# Mutations at the interface between a nanobody and a Microbacteriaceae toxin

The surface covered by the binder was a patch of strands bordered by loops and helices on a Microbacteriaceae toxin, of which the target sequence may be a single domain. The binder was a 117-residue nanobody. All structures and binding outcomes described here are computational predictions, and none came from an assay.

Target sequence: MEYTEAVALDWAESAEKHYPIADGVHAIQHKRFFLAGFDVDPETGEVVDLVIGPARDGQLLEVFVHRRSPRIVYIFHVLHFRPRTKSRAQAIIAARHDKEGNT

Starting nanobody: QVQLQESGGGLVQPGGSLRLSCAASGSIIGLYDMGWYRQAPGKQRELVAAISSGGSTDYADSVKGRFTISRDNAKNTVYLQMNSLKPEDTAVYYCTAFHTLELRQYWGQGTQVTVSS

Predicted structure:
């Protein structure tokens, strides 16, 4: 499911801790980068996807979401794009390309 | 590292036109998503137009039909053609670039556009 085709958005109260939810929504709508399977929630087992995109003022944000049935995008983390998140995303991308190149 | 330098701003009457340029140096812009933001006095900075590395464009509703973003990868430059200018277009216009592999964003210093009779 592509995020631009989602039927509904929902979010955790904690997703509004650092930025208004409108900025998280803006980042998804204008995303610059998407990485499915970025992490897994250790308590629920839900897959975490990463969106990198701009707040309304152009500041890059990292947005963590769960994709839930039916076609719900659940936002639970909105924060400025951190160096640690960048490093993790790049490591995942590199590992996936190495695997594909060896098959 | 890319460096971005805007030019082409100035004073123009309502209904007039300006063309902004964003010259990039230090890196070839072919892998960058490029864009223009603007900030008016007392307002939050906002998206004006964006163009992906593949050439897809996106515009703020307030400028659709009046502004056109384009890129010339051979000249390492991005343009914003602004037609039918209105007083509400008065702002500092900033060029931005996002490197899709390095996951890094860069900003220019801005150029002033003033639309006044």
């Amino acid at each position: 499911m592509e995020y631009t085709e989602a039927v509904a958005l929902d979010w955790a109260e904690s997703a509004e801790k650092h930025y208004p939810i409108a900025d998280g929504v803006h980042a998804i709508q204008h995303k610059r980068f998407f990485l499915a399977g970025f992490d897994v929630d250790p308590e629920t087992g839900e897959v975490v996807d990463l969106v990198i995109g701009p707040a309304r003022d152009g500041q890059l944000l990292e947005v963590f979401v769960h994709r839930r049935s039916p076609r719900i995008v659940y936002i639970f983390h909105v924060l400025h794009f951190r160096p640690r998140t960048k490093s993790r995303a790049q490591a995942i991308i590199a590992a996936r390309h190495d695997k594909e190149g060896n098959t | 590292q890319v460096q971005l330098q805007e030019s082409g701003g100035g004073l123009v009457q309502p209904g007039g036109s300006l063309r902004l340029s964003c010259a990039a140096s230090g890196s070839i812009i072919g892998l960058y998503d490029m864009g223009w933001y603007r900030q008016a006095p007392g307002k939050q900075r906002e998206l004006v137009a964006a163009i992906s590395s593949g050439g897809s464009t996106d515009y703020a509703d307030s400028v659709k039909g009046r502004f056109t973003i384009s890129r010339d990868n051979a000249k390492n430059t991005v343009y914003l053609q602004m037609n039918s200018l209105k007083p509400e277009d008065t702002a500092v216009y900033y060029c931005t670039a996002f490197h899709t592999l390095e996951l890094r964003q860069y900003w220019g210093q801005g150029t002033q556009v003033t639309v006044s009779s």

Residues are numbered sequentially along each chain, without an antibody numbering scheme. The target's strands contributed R32, F33, G58 and L60, its loops D57 and F81, and its helices H30 and Q90. The nanobody met these mainly through CDR3 and its framework. A script chose the mutations, and each variant was built from and compared with the baseline, the best design up to that point.

## I to V at position 28

With I to V at position 28, predicted affinity for the target was roughly maintained. Neither side chain at this CDR1 position made a stable contact with the toxin, so the loss of a methyl group probably mattered little. The starting design remained the baseline.

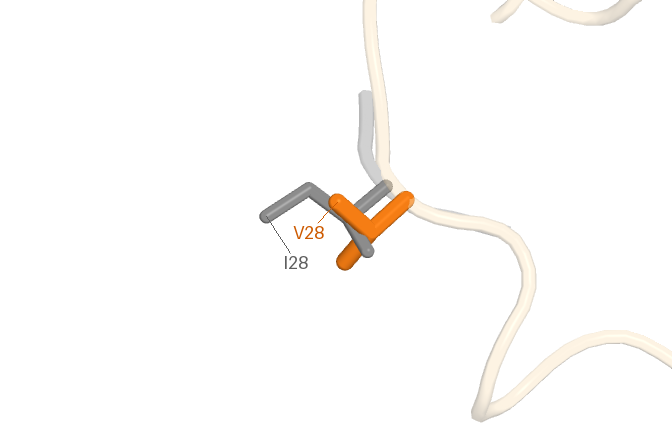
I to V at position 28, with the old side chain gray and the new one orange; target residues, blue in these close-ups, are too distant to appear. Throughout, dashed lines are the polar contacts of just the one model drawn; the discussion ignores those that don't recur across predictions.

## I to F at position 29

The variant with I to F at position 29 was predicted to gain affinity, and it became the baseline. This CDR1 residue had no lasting target contact before or after, so its own contacts did not explain the gain. The aromatic ring may have acted indirectly, by influencing how the binding loops sat.

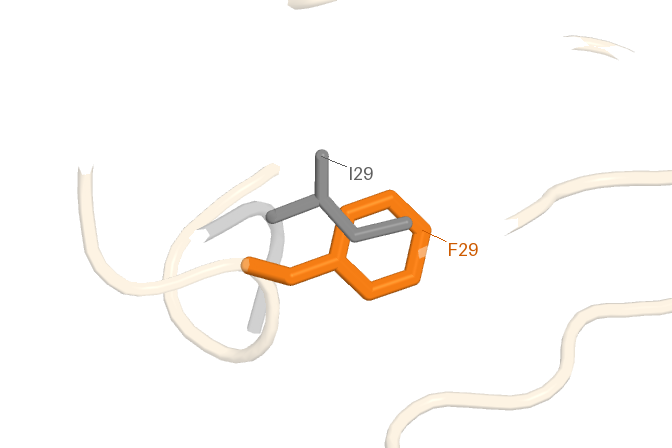
I to F at position 29, with no target residue near enough to draw.

## D to S at position 33

Given D to S at position 33, the variant was expected to fall far short of the baseline in binding. The CDR1 aspartate had only grazed target R32, and with serine no reliable complex was obtained. A carboxylate can attract arginine without close packing, so the lost negative charge was a plausible cause.

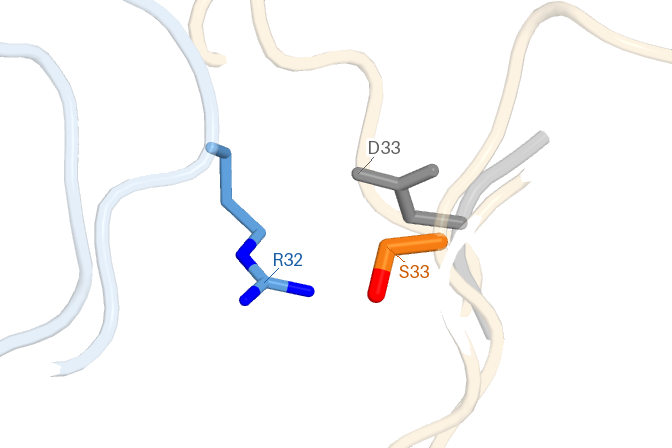
D to S at position 33 beside target R32, with the variant laid onto the baseline pose.

## Q to M at position 105

The predicted affinity conferred by Q to M at position 105 trailed that of the baseline by a wide margin. This CDR3 glutamine had hydrogen-bonded to the backbone of target G58 and rested against target L60. Methionine has a similar reach but lacks the amide, which may explain why the variant could not be placed with confidence.

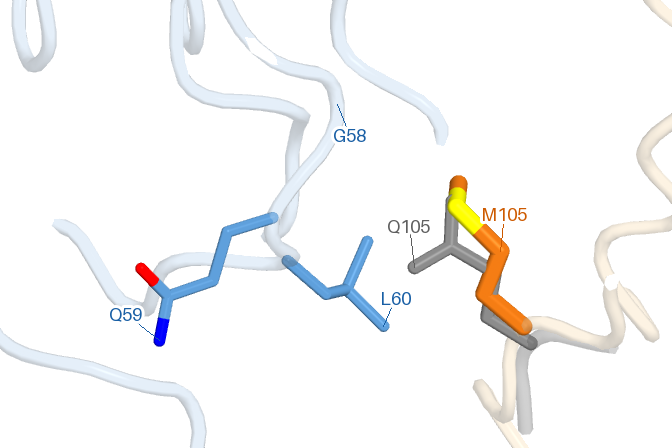
Q to M at position 105 near target G58, Q59 and L60, with the variant laid onto the baseline pose.

## F to L at position 98 and L to P at position 101

After F to L at position 98 and L to P at position 101, the binder was predicted to bind far more loosely. In CDR3, F98 had packed against target R32, F33 and L60, while the backbone of L101 had hydrogen-bonded to target Q90. No dependable pose remained. Leucine offers less surface than a ring, and proline constrains the backbone and removes its NH, so either mutation could have been responsible.

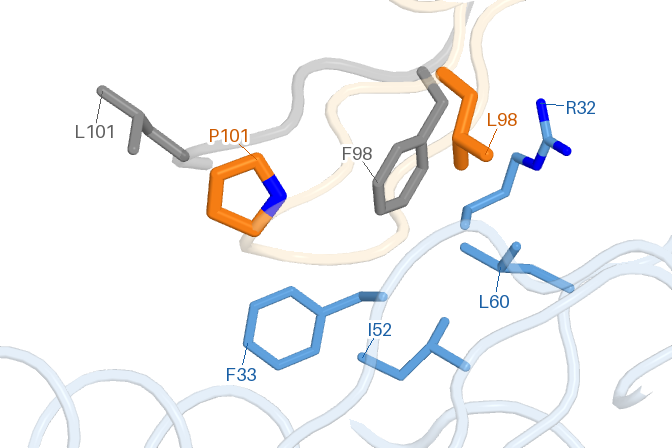
F to L at position 98 and L to P at position 101, laid onto the baseline pose, with target R32, F33, I52 and L60.

## Q to H at position 105

In the prediction, Q to H at position 105 made the nanobody bind much worse and left its placement uncertain. Histidine can form hydrogen bonds, but its rigid ring may have been unable to reach the backbone of target G58 while lying against L60, as glutamine had. Polarity alone appeared insufficient.

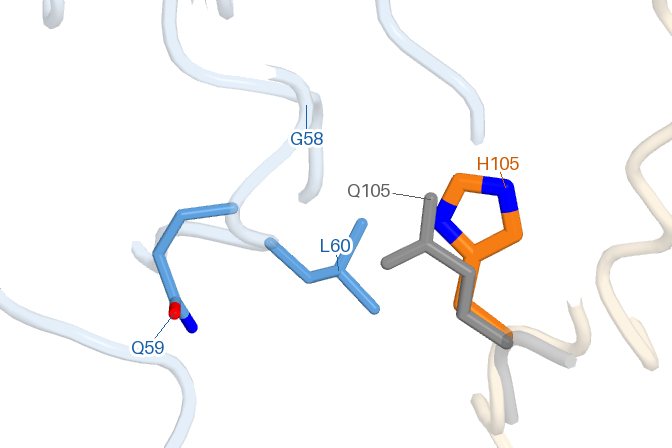
Q to H at position 105 near target G58, Q59 and L60.

## F to N at position 98

With F to N at position 98, predicted affinity worsened sharply. No credible pose was found once the ring lying against target R32, F33 and L60 was gone. A short, polar amide was probably a poor match for the nonpolar surfaces of these side chains.

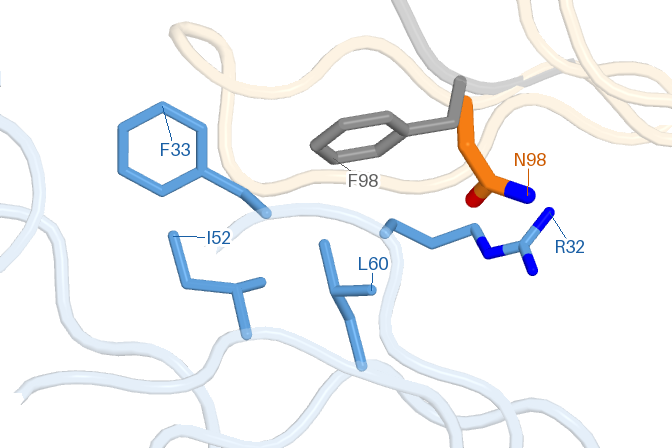
F to N at position 98, laid onto the baseline pose, with target R32, F33, I52 and L60.

## F to Q at position 98

The variant with F to Q at position 98 was predicted to lose a great deal of affinity. Glutamine reaches further than asparagine, yet it too gave no trustworthy complex. Length evidently did not replace the broad, flat face that phenylalanine had presented to target R32, F33 and L60.

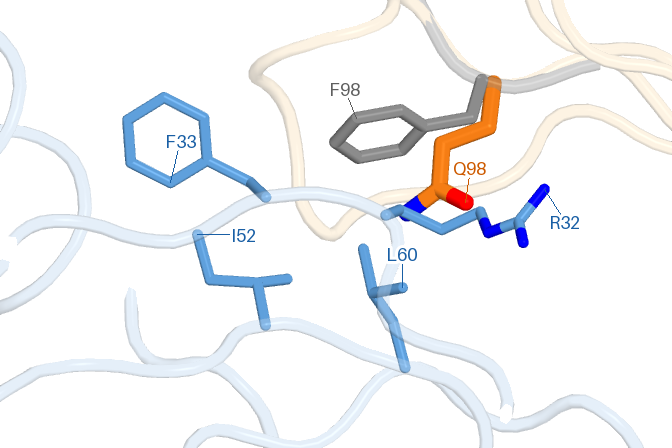
F to Q at position 98, laid onto the baseline pose, with target R32, F33, I52 and L60.

## T to E at position 100 and L to F at position 103

Given T to E at position 100 and L to F at position 103, both in CDR3, the variant was expected to bind far less well than the baseline. T100 had only brushed target F33, whereas L103 had nestled among target F33, I52, F81 and K86. The variant had no convincing pose. A larger ring may have crowded that site, or the new charge may have been unfavorable; the two effects were not separated.

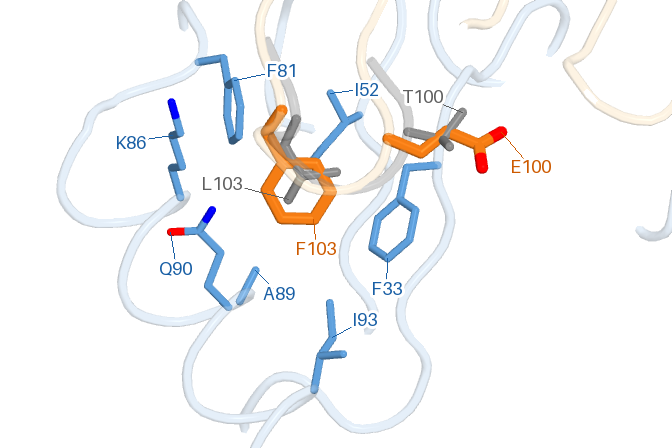
T to E at position 100 and L to F at position 103, with target residues including F33, I52, F81 and K86.

## I to V at position 28 and T to K at position 100

The predicted affinity conferred by I to V at position 28 and T to K at position 100 exceeded that of the baseline, and both mutations were carried forward. V28 stayed clear of the toxin, and K100, like threonine, only skimmed target F33. Elsewhere, binder D33 now packed against target R32, suggesting a small adjustment in fit. The valine had been neutral in the starting design, but neither mutation was tested alone alongside F29, so the gain could not be assigned to one.

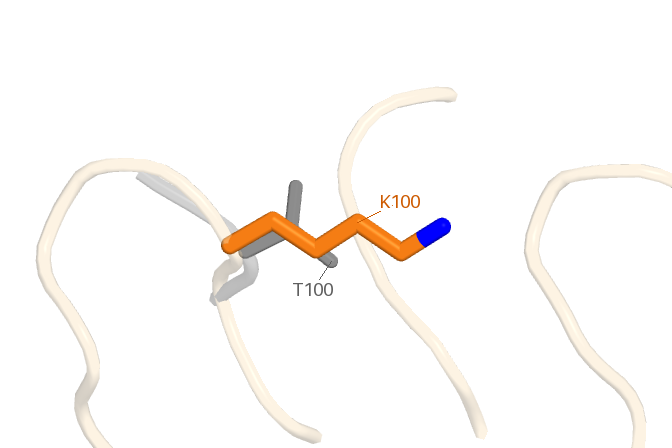
T to K at position 100, with no target residue near enough to draw.

## F to Y at position 98 and Q to I at position 105

After F to Y at position 98 and Q to I at position 105, the binder was predicted to bind much more weakly, with no well-defined pose. In the new baseline, F98 lay against target R32, F33, I52 and L60, a largely nonpolar site where a hydroxyl might fit poorly. Isoleucine, meanwhile, could not reproduce glutamine's side-chain hydrogen bond to target G58. The result therefore did not show whether tyrosine alone was tolerated.

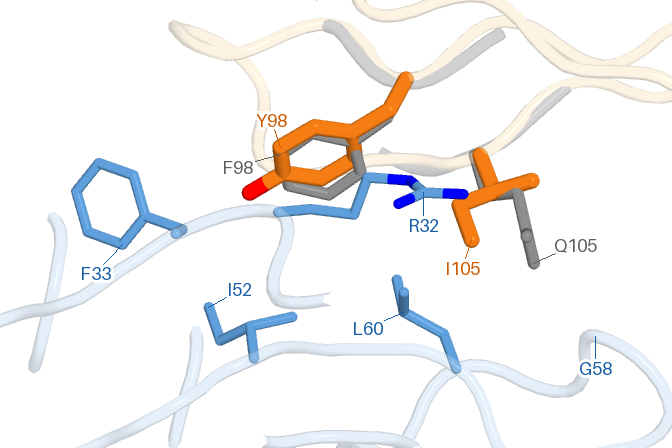
F to Y at position 98 and Q to I at position 105, laid onto the baseline pose, with target R32, F33, I52, G58 and L60.

## F to M at position 98

F to M at position 98 made predicted binding far worse. Methionine preserved hydrophobicity, yet the variant could not be reliably positioned. Together with the amide substitutions, this suggested that the site formed by target R32, F33, I52 and L60 favored the shape and rigidity of an aromatic ring.

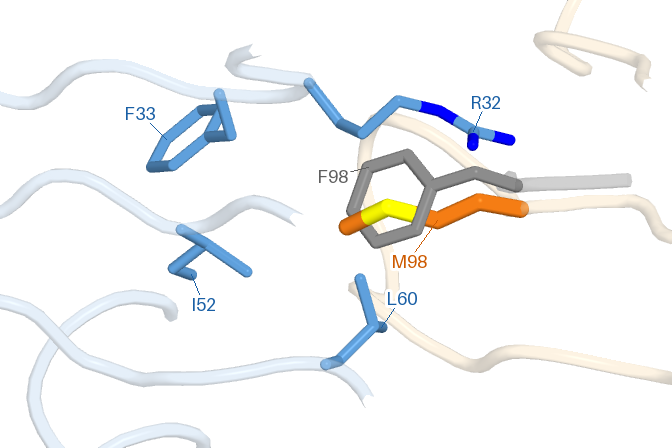
F to M at position 98 among target R32, F33, I52 and L60.

## D to N at position 33

With D to N at position 33, predicted affinity dropped steeply and no secure pose emerged. Asparagine is nearly the same size as the aspartate that had packed against target R32, but it is neutral. This comparison strengthened the inference that the negative charge mattered.

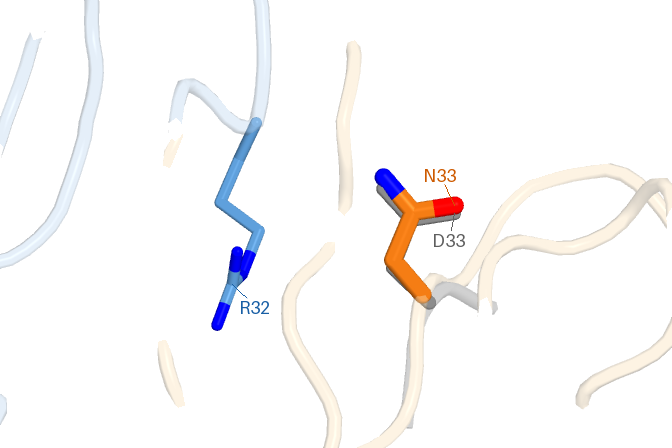
D to N at position 33 beside target R32, with the variant laid onto the baseline pose.

## D to P at position 58 and K to N at position 100

The variant with D to P at position 58 and K to N at position 100 was predicted to keep about the affinity of the baseline, and it was not adopted. In CDR2, the hydrogen bond from D58 to target H30 gave way to proline packing against that histidine. N100 sat more closely against target F33 than lysine had. Both positions may have been tolerant, or a gain at one may have offset a loss at the other.

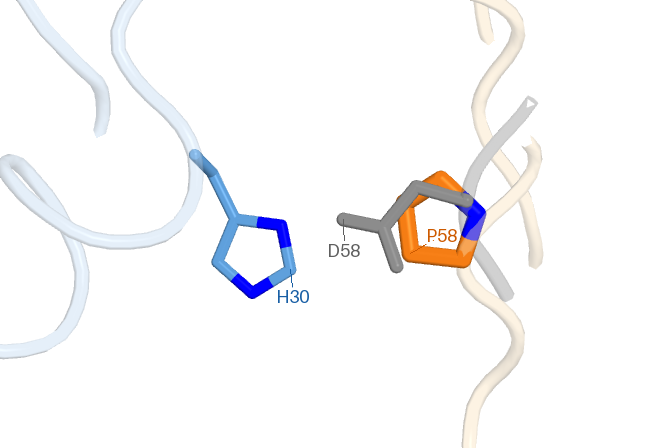
D to P at position 58 beside target H30.

## D to Y at position 33

Given D to Y at position 33, the variant was expected to fall well below the baseline in binding. Tyrosine still packed against target R32, so a loss of contact did not account for this large drop. As with serine and asparagine, the missing carboxylate was a possible explanation.

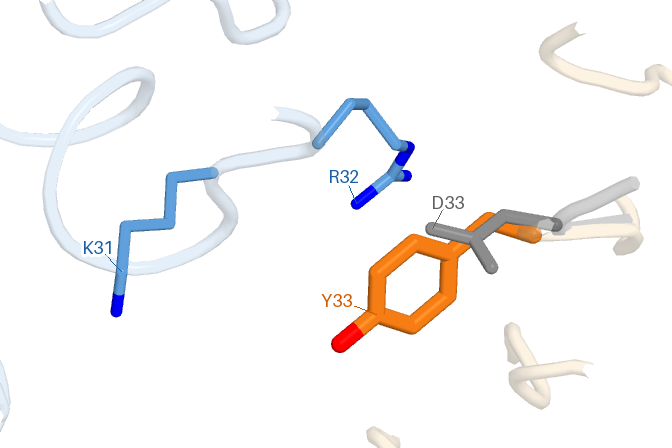
D to Y at position 33 near target K31 and R32.

## L to S at position 101

The predicted affinity conferred by L to S at position 101 lagged far behind that of the baseline. The backbone hydrogen bond to target Q90 disappeared, and serine made no persistent contact. The backbone of neighboring binder E102 also switched its hydrogen bond from target Q90 to K86. Although leucine had bonded through its backbone, its side chain may have helped hold the loop in position.

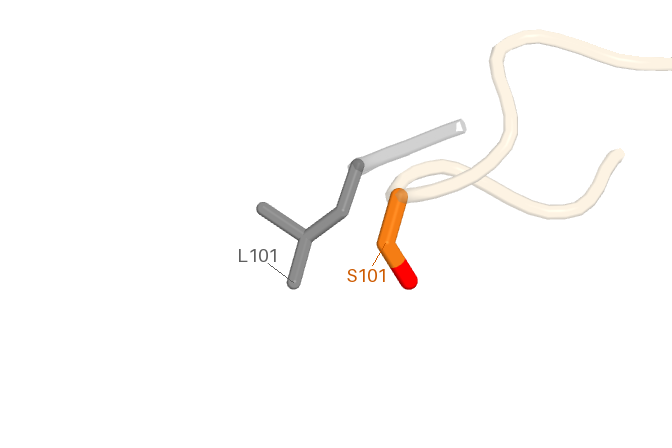
L to S at position 101, with no target residue near enough to draw.

## D to N at position 33 and D to E at position 58

After D to N at position 33 and D to E at position 58, the binder was predicted to bind far more loosely. Its pose shifted, and neither new residue held a stable contact, whereas the aspartates had engaged target R32 and H30, respectively. Since N33 alone had already caused a large predicted loss, little could be concluded about E58.

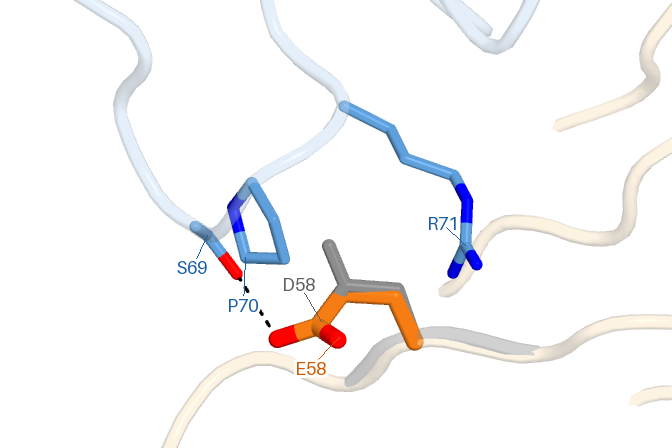
D to E at position 58, with the baseline binder laid onto the new pose, near target S69, P70 and R71.

## L to R at position 101

L to R at position 101 made the nanobody a much poorer binder in the prediction. It adopted a different pose, in which arginine only glanced against target Q29 and the backbone bond to target Q90 was absent. A long, charged side chain thus did no more than serine to preserve the arrangement seen with leucine.

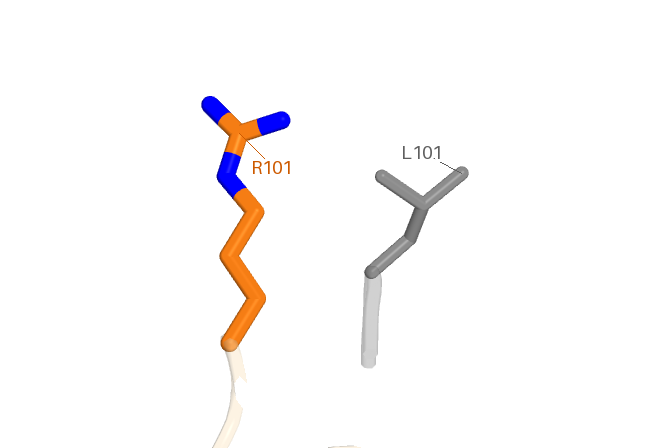
L to R at position 101, with the baseline binder laid onto the new pose and no target residue near enough to draw.

## The final design

The best design carried I to V at position 28, I to F at position 29 and T to K at position 100. It was predicted to bind far better than the starting nanobody, with a confidently modelled interface, although none of these residues made substantial contact with the toxin.

Final nanobody: QVQLQESGGGLVQPGGSLRLSCAASGSVFGLYDMGWYRQAPGKQRELVAAISSGGSTDYADSVKGRFTISRDNAKNTVYLQMNSLKPEDTAVYYCTAFHKLELRQYWGQGTQVTVSS

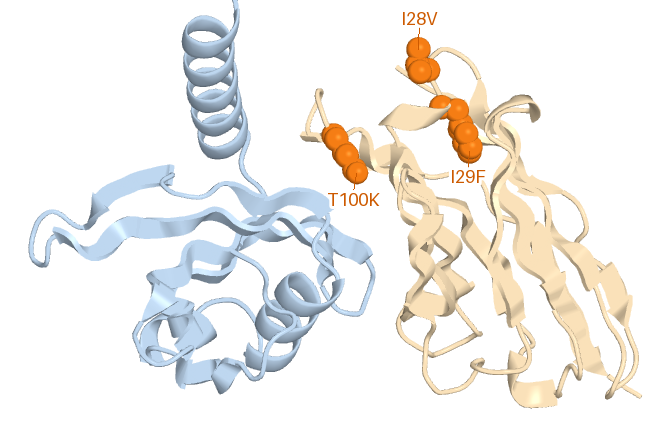
The final complex, with the target pale blue, the binder pale orange and the side chains that differ from the start as orange spheres.

## What the target favored in a binder

The predictions favored a nonpolar CDR3 core, with the aromatic ring of binder F98 against target R32, F33, I52 and L60, and binder L103 against target F33, I52, F81 and K86. Around it they favored a negatively charged aspartate at binder position 33 beside target R32, and a glutamine at position 105 to bond with the target's G58 backbone. Leucine at binder position 101 appeared to support the backbone bonds from positions 101 and 102 to target Q90.

The framework completed the interface, though it was never varied: binder Y37, Q44, R45 and W107 covered target D57 and G58, and binder L47 met target H30. Binder positions 28, 29, 58 and 100 offered the most apparent latitude.

The predictions argued against replacing the ring at binder position 98 with an amide or a flexible chain, removing the charge at 33, substituting methionine or histidine at 105, or placing serine or arginine at 101. Enlarging L103 was also suspect, although it was tested only together with another mutation.